The target is an antitoxin SocA-like Panacea domain-containing protein from Bacteroidota.

Target sequence: MKSIDLGHIVTHFINQKGDTISHKKLHKLIYYVEAWNLVHLNIPIVDENFEAWVHGPVIPQLYQELKEFGFNDIKVVNDEFDTVDEEIEAIIRKNNLTTDQLDLIYSVLNKYGGLNSLELELLTHNEVPWIEARNGYAPHQPCNNIITKERMKEFYSAMN

Starting minibinder sequence: DDDDDDDDDEFREFLRHLDALLRRLRQDLREERENGGVSSLSEFYSPETIERMIEQYEGYKNQ

The predicted pose of the binder on its target:
């Protein structure tokens, strides 16, 4: 599925708890959804690749899409739907999401969704996929190296 | 005005961000000590790992 569609699901989950979500936090939650989807379901759920940016994993296409929305708190609600739940149901059907995929998305969000963007950044900075993709770059230096999904699957599979 | 100031501003912003990361890591160690081994990050990392991250980030400030 496209990362923006998954972003709507993630944002809805956070909003249901009475919180808002920054674009920085959104990228990290999508990253962990992909990582654990690779581990437990053996296939990617996110179409795009992650790059090893200074503050953690980022999908550049998603970054540009969120930039067009002004980088404020992200809302799931769309005027084309009567409720946010209807919009999420439409995304689920559009992407043919299975019960196993949905259960895993929500399980990942239950584990990581209580952390703020800074805490999530700290997690990614201590994990091999991001660290290795940064190899040869100063800590503050911009980097567009890809965090490969193969390395994500390898590392998070071993974290049992 | 100018070009050098933009690079310096980005680096100063990075240093402020490192300070925020360090403050969060140190706070997590305090929370863990005060709450019987429980903090926001304790589900993910040991105190030893948090201490290594602190040393690493302090090293970045000295570059």
């Amino acid at each position: 599925m496209k990362s923006i569609d998954l972003g709507h699901i993630v944002t809805h989950f956070i909003n249901q708890k009475g919180d808002t979500i920054s674009h920085k936090k959104l990228h990290k939650l999508i990253y962990y959804v992909e990582a654990w989807n690779l581990v437990h379901l053996n296939i990617p759920i996110v179409d795009e690749n992650f790059e090893a940016w200074v503050h953690g994993p980022v999908i550049p296409q998603l970054y540009q899409e969120l930039k067009e929305f002004g980088f404020n708190d992200i809302k799931v609600v769309n005027d084309e739907f009567d409720t946010v739940d209807e919009e999420i149901e439409a995304i689920i059907r559009k992407n043919n999401l299975t019960t196993d995929q949905l259960d895993l998305i929500y399980s990942v969000l239950n584990k990581y969704g209580g952390l703020n963007s800074l805490e999530l950044e700290l997690l990614t900075h201590n994990e091999v996929p991001w660290i290795e993709a940064r190899n040869g770059y100063a800590p503050h230096q911009p980097c567009n190296n890809i965090i490969t999904k193969e390395r994500m699957k390898e590392f998070y599979s071993a974290m049992n | 005005d100018d070009d050098d100031d933009d690079d310096d501003d980005e680096f100063r912003e990075f240093l402020r961000h490192l300070d925020a990361l360090l403050r969060r890591l140190r706070q997590d160690l305090r929370e863990e000590r005060e709450n019987g081994g429980v903090s926001s990050l304790s589900e993910f990392y040991s105190p030893e790992t948090i201490e290594r991250m602190i040393e690493q980030y302090e090293g970045y400030k000295n570059q």

All structures and effects on binding described here are computed, reflecting how a structure prediction model judges the interface, and none is measured.

With the starting design as the baseline, what happens on mutating binder histidine 17 to glutamine and leucine 41 to isoleucine? His17, in the first helix, hydrogen-bonds to the target's His55 and Glu121, while Leu41, in the loop, rests against target Glu119.

Prediction: The modelled interaction gets much weaker, and the binder cannot be placed reliably. Glutamine may fail to reproduce the histidine ring's fit, but either mutation could be responsible.

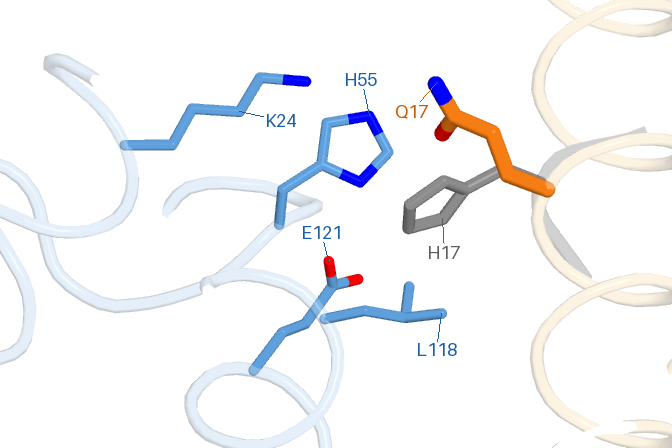
Histidine 17 to glutamine, overlaid on the baseline pose near target Lys24, His55, Leu118 and Glu121, with the old side chain gray, the new one orange and target residues blue. Dashes in these pictures mark polar contacts in a single prediction; some don't hold up in repeat predictions, and the text doesn't count them.

What about changing phenylalanine 11 to asparagine and arginine 24 to tyrosine, both in the binder's first helix? Phe11 touches target His140, and Arg24 lies against target Leu118 and Leu122 while forming a salt bridge with Glu119.

Prediction: This variant falls far behind in the prediction. Its position on the target is uncertain, so there are no new contacts to show which mutation does the damage.

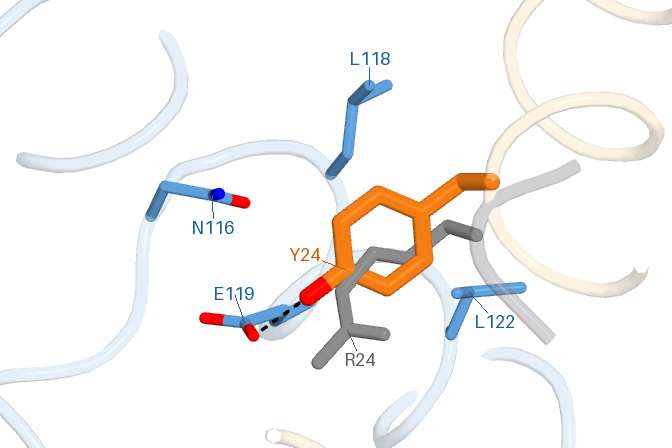
Arginine 24 to tyrosine, beside target Asn116, Leu118, Glu119 and Leu122.

Binder Leu25, also in the first helix, meets target Leu122. What follows from mutating leucine 25 to tyrosine?

Prediction: Predicted binding is sharply reduced, and no dependable arrangement of the complex emerges. The likely reason is that a spot suited to leucine cannot accommodate a larger ring with a polar tip.

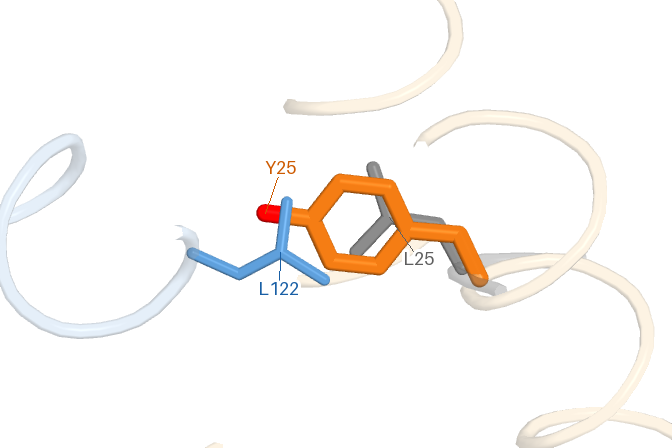
Leucine 25 to tyrosine, next to target Leu122.

Near the binder's end, Tyr60 in the second helix leans on target Pro139, which Gln63 only grazes. How does changing tyrosine 60 to valine and glutamine 63 to aspartate play out?

Prediction: Predicted binding is essentially unchanged, and the baseline stays. Val60 still reaches target Pro139, Asp63 makes no lasting contact, and binder Leu21 picks up target Glu121. A smaller nonpolar side chain seems sufficient at position 60.

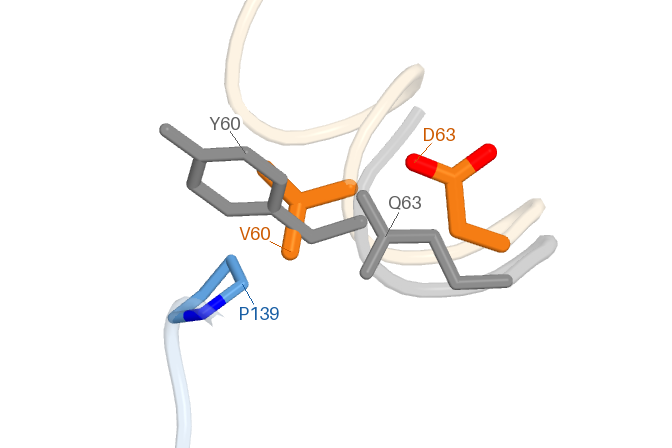
Tyrosine 60 to valine and glutamine 63 to aspartate, around target Pro139.

What if the binder's mutations are phenylalanine 11 to lysine and glutamine 56 to arginine? Phe11 sits against target His140, while Gln56, in the second helix, has no stable partner on the target.

Prediction: The pair is expected to enhance affinity, and this variant becomes the baseline. Lys11 keeps the contact with target His140, and Arg56 hydrogen-bonds to the backbone of target His125. Arginine's longer reach may help, though neither mutation is tested alone.

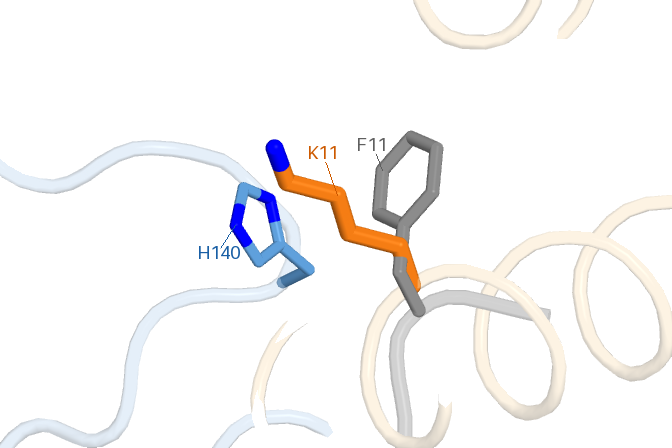
Phenylalanine 11 to lysine, beside target His140.

In this baseline, Leu21 of the binder's first helix nestles among target Leu118, Glu121 and Leu122. What does mutating leucine 21 to methionine do?

Prediction: The variant comes out about level in the prediction and is not kept. Met21 retains only target Leu122, and binder Tyr57 loses its hydrogen bond to target His125. The contacts do not explain why these losses cost so little.

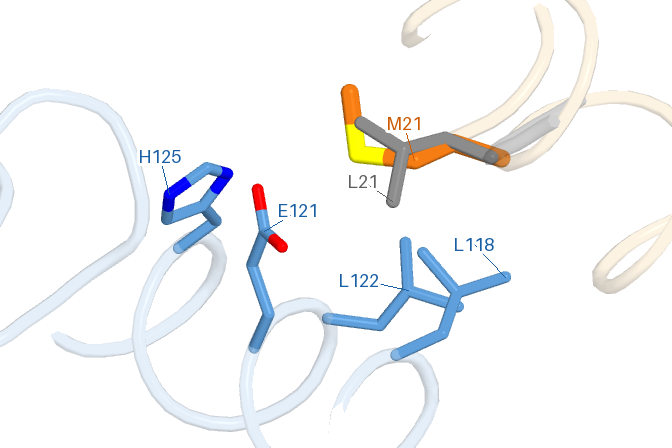
Leucine 21 to methionine, among target Leu118, Glu121, Leu122 and His125.

How does the binder respond to changing leucine 41 to histidine and glutamine 63 to asparagine? Leu41 touches target Glu119 from the loop, and Gln63 brushes target Pro139.

Prediction: A large drop in affinity is expected. Neither new residue holds a contact, and binder Tyr45 loses its hydrogen bonds to target Leu123 and Glu127 as well as its contact with Asn126. The more polar histidine may unsettle the loop, although its effect is not isolated.

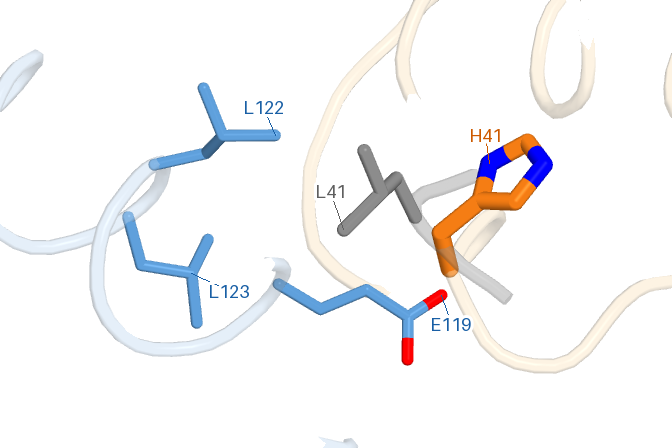
Leucine 41 to histidine, near target Glu119, Leu122 and Leu123.

In the binder's first helix, Phe14 fits against target Val54, Pro139 and His140, and His17 bonds to target His55 and Glu121. What comes of mutating phenylalanine 14 to tyrosine and histidine 17 to threonine?

Prediction: The modelled interaction gets weaker. Tyr14 keeps the same neighbors, whereas Thr17 touches only target His55 and forms neither hydrogen bond. That points to the shorter threonine as the cause, without clearing the tyrosine.

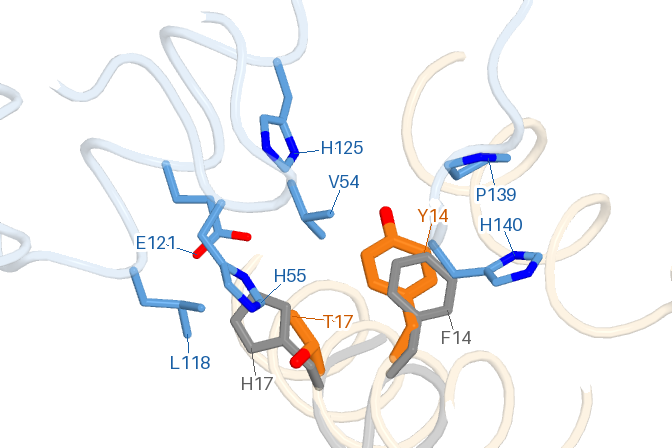
Phenylalanine 14 to tyrosine and histidine 17 to threonine, with target Val54, His55, Glu121, Pro139 and His140.

What is the effect of changing binder histidine 17 to glycine and arginine 56 to histidine? His17 hydrogen-bonds to target His55 and Glu121, and Arg56 to the backbone of target His125.

Prediction: Predicted binding is greatly reduced, leaving no trustworthy placement of the binder. Glycine removes the side chain and tends to destabilize helices, a plausible explanation, though the mutation at position 56 may contribute.

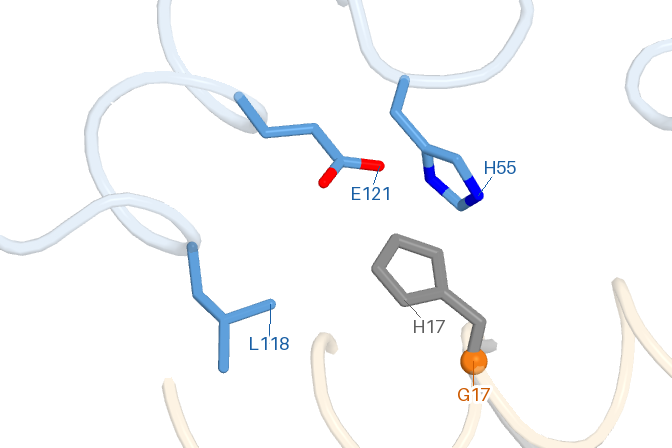
Histidine 17 to glycine, opposite target His55, Leu118 and Glu121.

Binder Arg24 pairs its charge with target Glu119 and stretches along Leu118 and Leu122. Where does mutating arginine 24 to alanine leave the design?

Prediction: Expected affinity is about the same, and the baseline keeps its arginine. Ala24 only skims target Leu122, but binder Ser40 gains a hydrogen bond to target Glu119, which may compensate for the missing salt bridge.

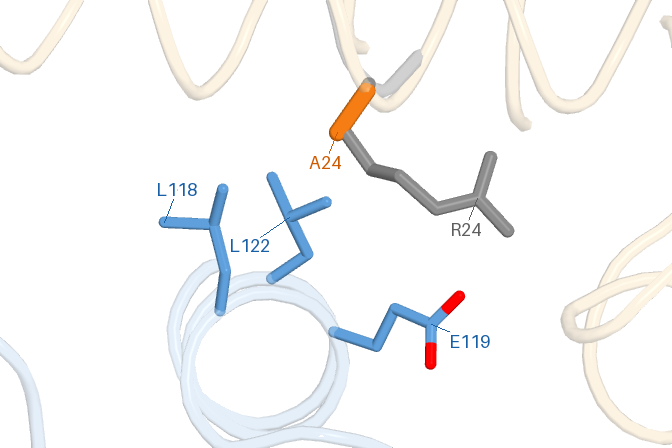
Arginine 24 to alanine, facing target Leu118, Glu119 and Leu122.

Glu10, in the binder's first helix, has no persistent contact with the target. What results from changing glutamate 10 to arginine?

Prediction: This variant comes out ahead in the prediction and becomes the baseline. Arg10 reaches target Pro142, suggesting that its long side chain extends the interface by lying against the proline ring. The reversed charge could also play a part.

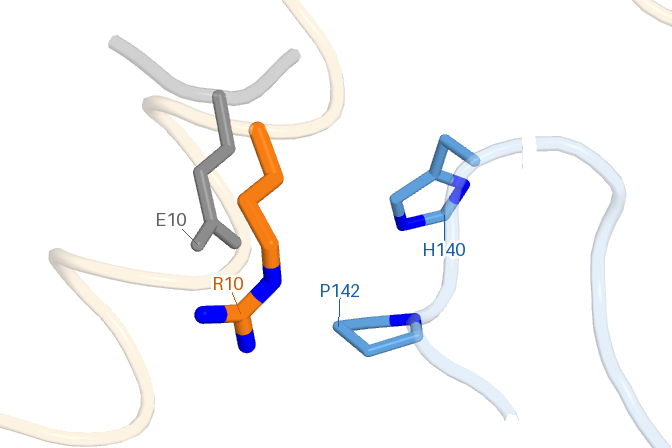
Glutamate 10 to arginine, near target His140 and Pro142.

With binder Arg10 now resting on target Pro142, what happens on mutating arginine 10 to aspartate?

Prediction: The mutation is expected to reduce affinity, so Arg10 stays. Aspartate makes no lasting contact with the target. Both acidic residues tried here trail arginine, consistent with a preference for length, positive charge or both.

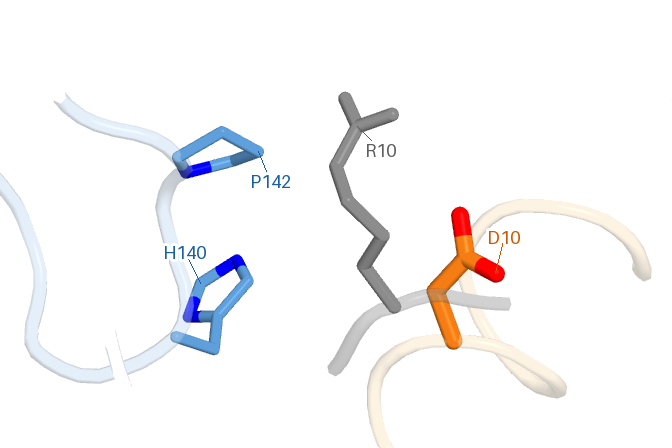
Arginine 10 to aspartate, near target His140 and Pro142.

Tyr45, in the binder's loop, lies against target Leu123 and Asn126 and hydrogen-bonds to Glu127 and the Leu123 backbone. How does changing tyrosine 45 to proline fare?

Prediction: The modelled interaction becomes far weaker. Pro45 touches only target Leu123, and neighboring contacts shift. Binder Leu41 leaves target Glu119, binder Phe44 trades target Lys111 and Tyr112 for Glu119, and binder Asp28 ends up near the like charge of that same glutamate. Proline's constrained backbone probably reshapes the loop.

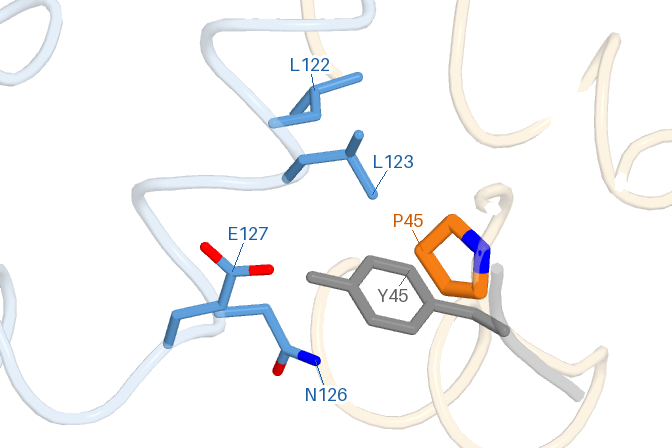
Tyrosine 45 to proline, with target Leu122, Leu123, Asn126 and Glu127.

Starting from the same binder Tyr45, with its contacts to target Leu123, Asn126 and Glu127, what about tyrosine 45 to leucine?

Prediction: Predicted binding is improved, making this the new baseline. Leu45 stays against target Leu123 and Asn126 without either of tyrosine's hydrogen bonds. Nonpolar fit appears to matter more here than those bonds, provided the loop keeps its shape, as it seemingly cannot with proline.

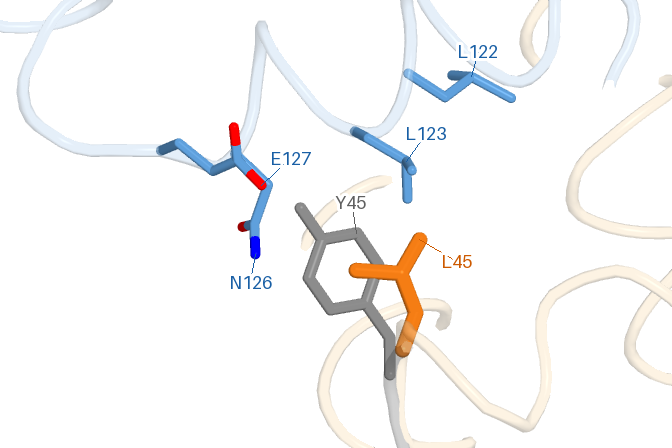
Tyrosine 45 to leucine, with target Leu122, Leu123, Asn126 and Glu127.

Ala20, in the binder's first helix, makes only glancing contact with target Leu118. What does mutating alanine 20 to phenylalanine bring?

Prediction: The modelled interaction holds roughly steady, and the mutation is not carried forward. Despite its size, Phe20 also just grazes target Leu118, so the ring apparently finds no pocket to fill.

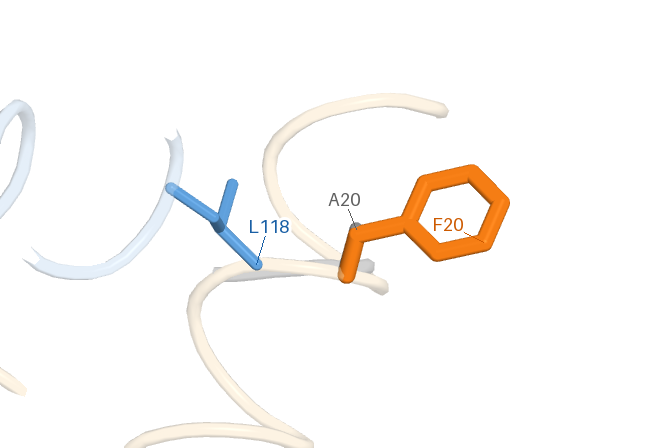
Alanine 20 to phenylalanine, beside target Leu118.

What if alanine 20 to phenylalanine comes together with glycine 37 to proline? Binder Ala20 skims target Leu118, and Gly37, in the binder's loop, has no regular target contact.

Prediction: The combination comes out behind in the prediction. Phe20 still only brushes the target, and Pro37 finds no partner. Binder Arg24 loses target Leu122 and binder Leu45 loses target Asn126, although binder Leu41 and Arg56 gain contacts with target Leu123 and His125, respectively. Since Phe20 alone is neutral, proline is the likelier cause, perhaps by restricting the loop.

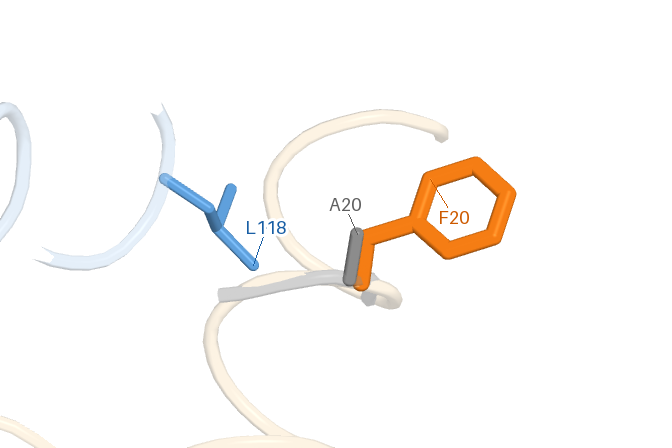
Alanine 20 to phenylalanine in the variant that also carries binder Pro37, beside target Leu118.

And what if alanine 20 to phenylalanine is paired with glutamate 55 to arginine? Binder Ala20 lies at the fringe of target Leu118, while Glu55, in the binder's second helix, does not engage the target.

Prediction: No real change in affinity is expected, and the baseline stands. Phe20 remains marginal and Arg55 makes no sustained contact, suggesting that an added arginine does little without a partner in reach.

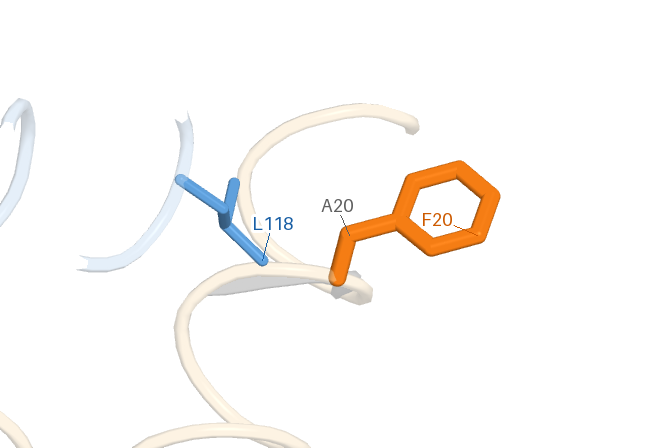
Alanine 20 to phenylalanine in the variant that also carries binder Arg55, beside target Leu118.

Binder His17 hydrogen-bonds to target His55 and Glu121, and binder Leu21 now sits against target Leu118 and Leu122. What follows from changing histidine 17 to serine and leucine 21 to arginine?

Prediction: Computed binding falls steeply. Ser17 scarcely reaches target His55, while Arg21 hydrogen-bonds to it, forms a salt bridge with target Glu121 and touches Leu122. Binder Ser40 and Arg56 gain hydrogen bonds too. These new polar links apparently cannot replace the fit of the original histidine and leucine.

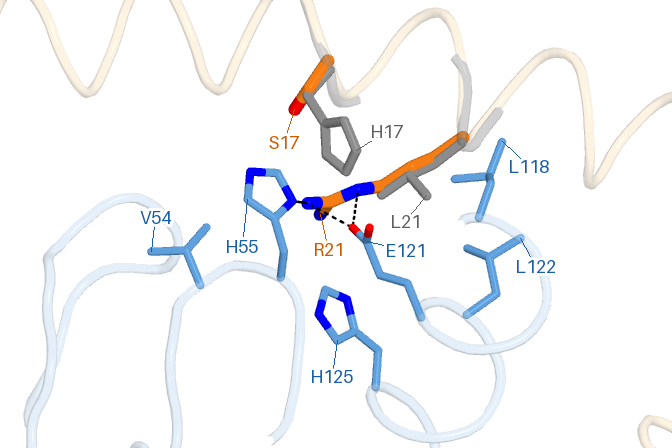
Leucine 21 to arginine and histidine 17 to serine, among target His55, Leu118, Glu121 and Leu122.

The best design overall combines glutamate 10 to arginine, phenylalanine 11 to lysine, tyrosine 45 to leucine and glutamine 56 to arginine, and its predicted binding is far stronger than that of the start.

Final sequence: DDDDDDDDDRKREFLRHLDALLRRLRQDLREERENGGVSSLSEFLSPETIERMIERYEGYKNQ

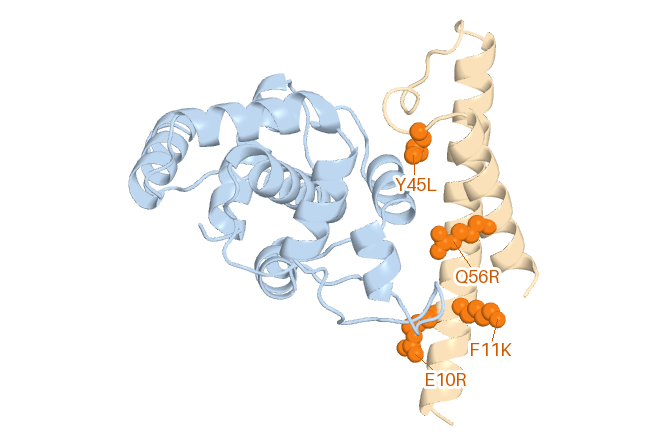
The final complex, with the target pale blue, the binder pale orange and side chains that differ from the start as orange spheres.

Against this target, the predictions favor a first helix with histidine at position 17, bonding to target His55 and Glu121. Every variant replacing it falls behind, though each carries a second mutation. Nonpolar residues flank it: binder Phe14 meets target Val54, Pro139 and His140, and binder Leu21 and Leu25 cover target Leu122, with methionine tolerated at 21. Arginine is favored at position 10, against target Pro142, and lysine serves at 11, against target His140.

In the binder's loop, the favored arrangement has leucines at 41 and 45 around Phe44, which contacts target Lys111, Tyr112, Leu115 and Leu123. Binder Met53 and Tyr57 also meet target Leu122, but like Phe44 they are never mutated. Binder Arg56 arrives with a predicted gain, yet its hydrogen bond is absent from the final model. Positions 24 and 60 accept smaller side chains, and extra bulk at 20 adds nothing evident.

The predictions argue against an acidic residue at binder position 10, tyrosine at 25 and proline at 45, and, less certainly, against proline at 37 or histidine at 41. Overall, they favor close nonpolar fit and an undisturbed loop over simply adding hydrogen bonds.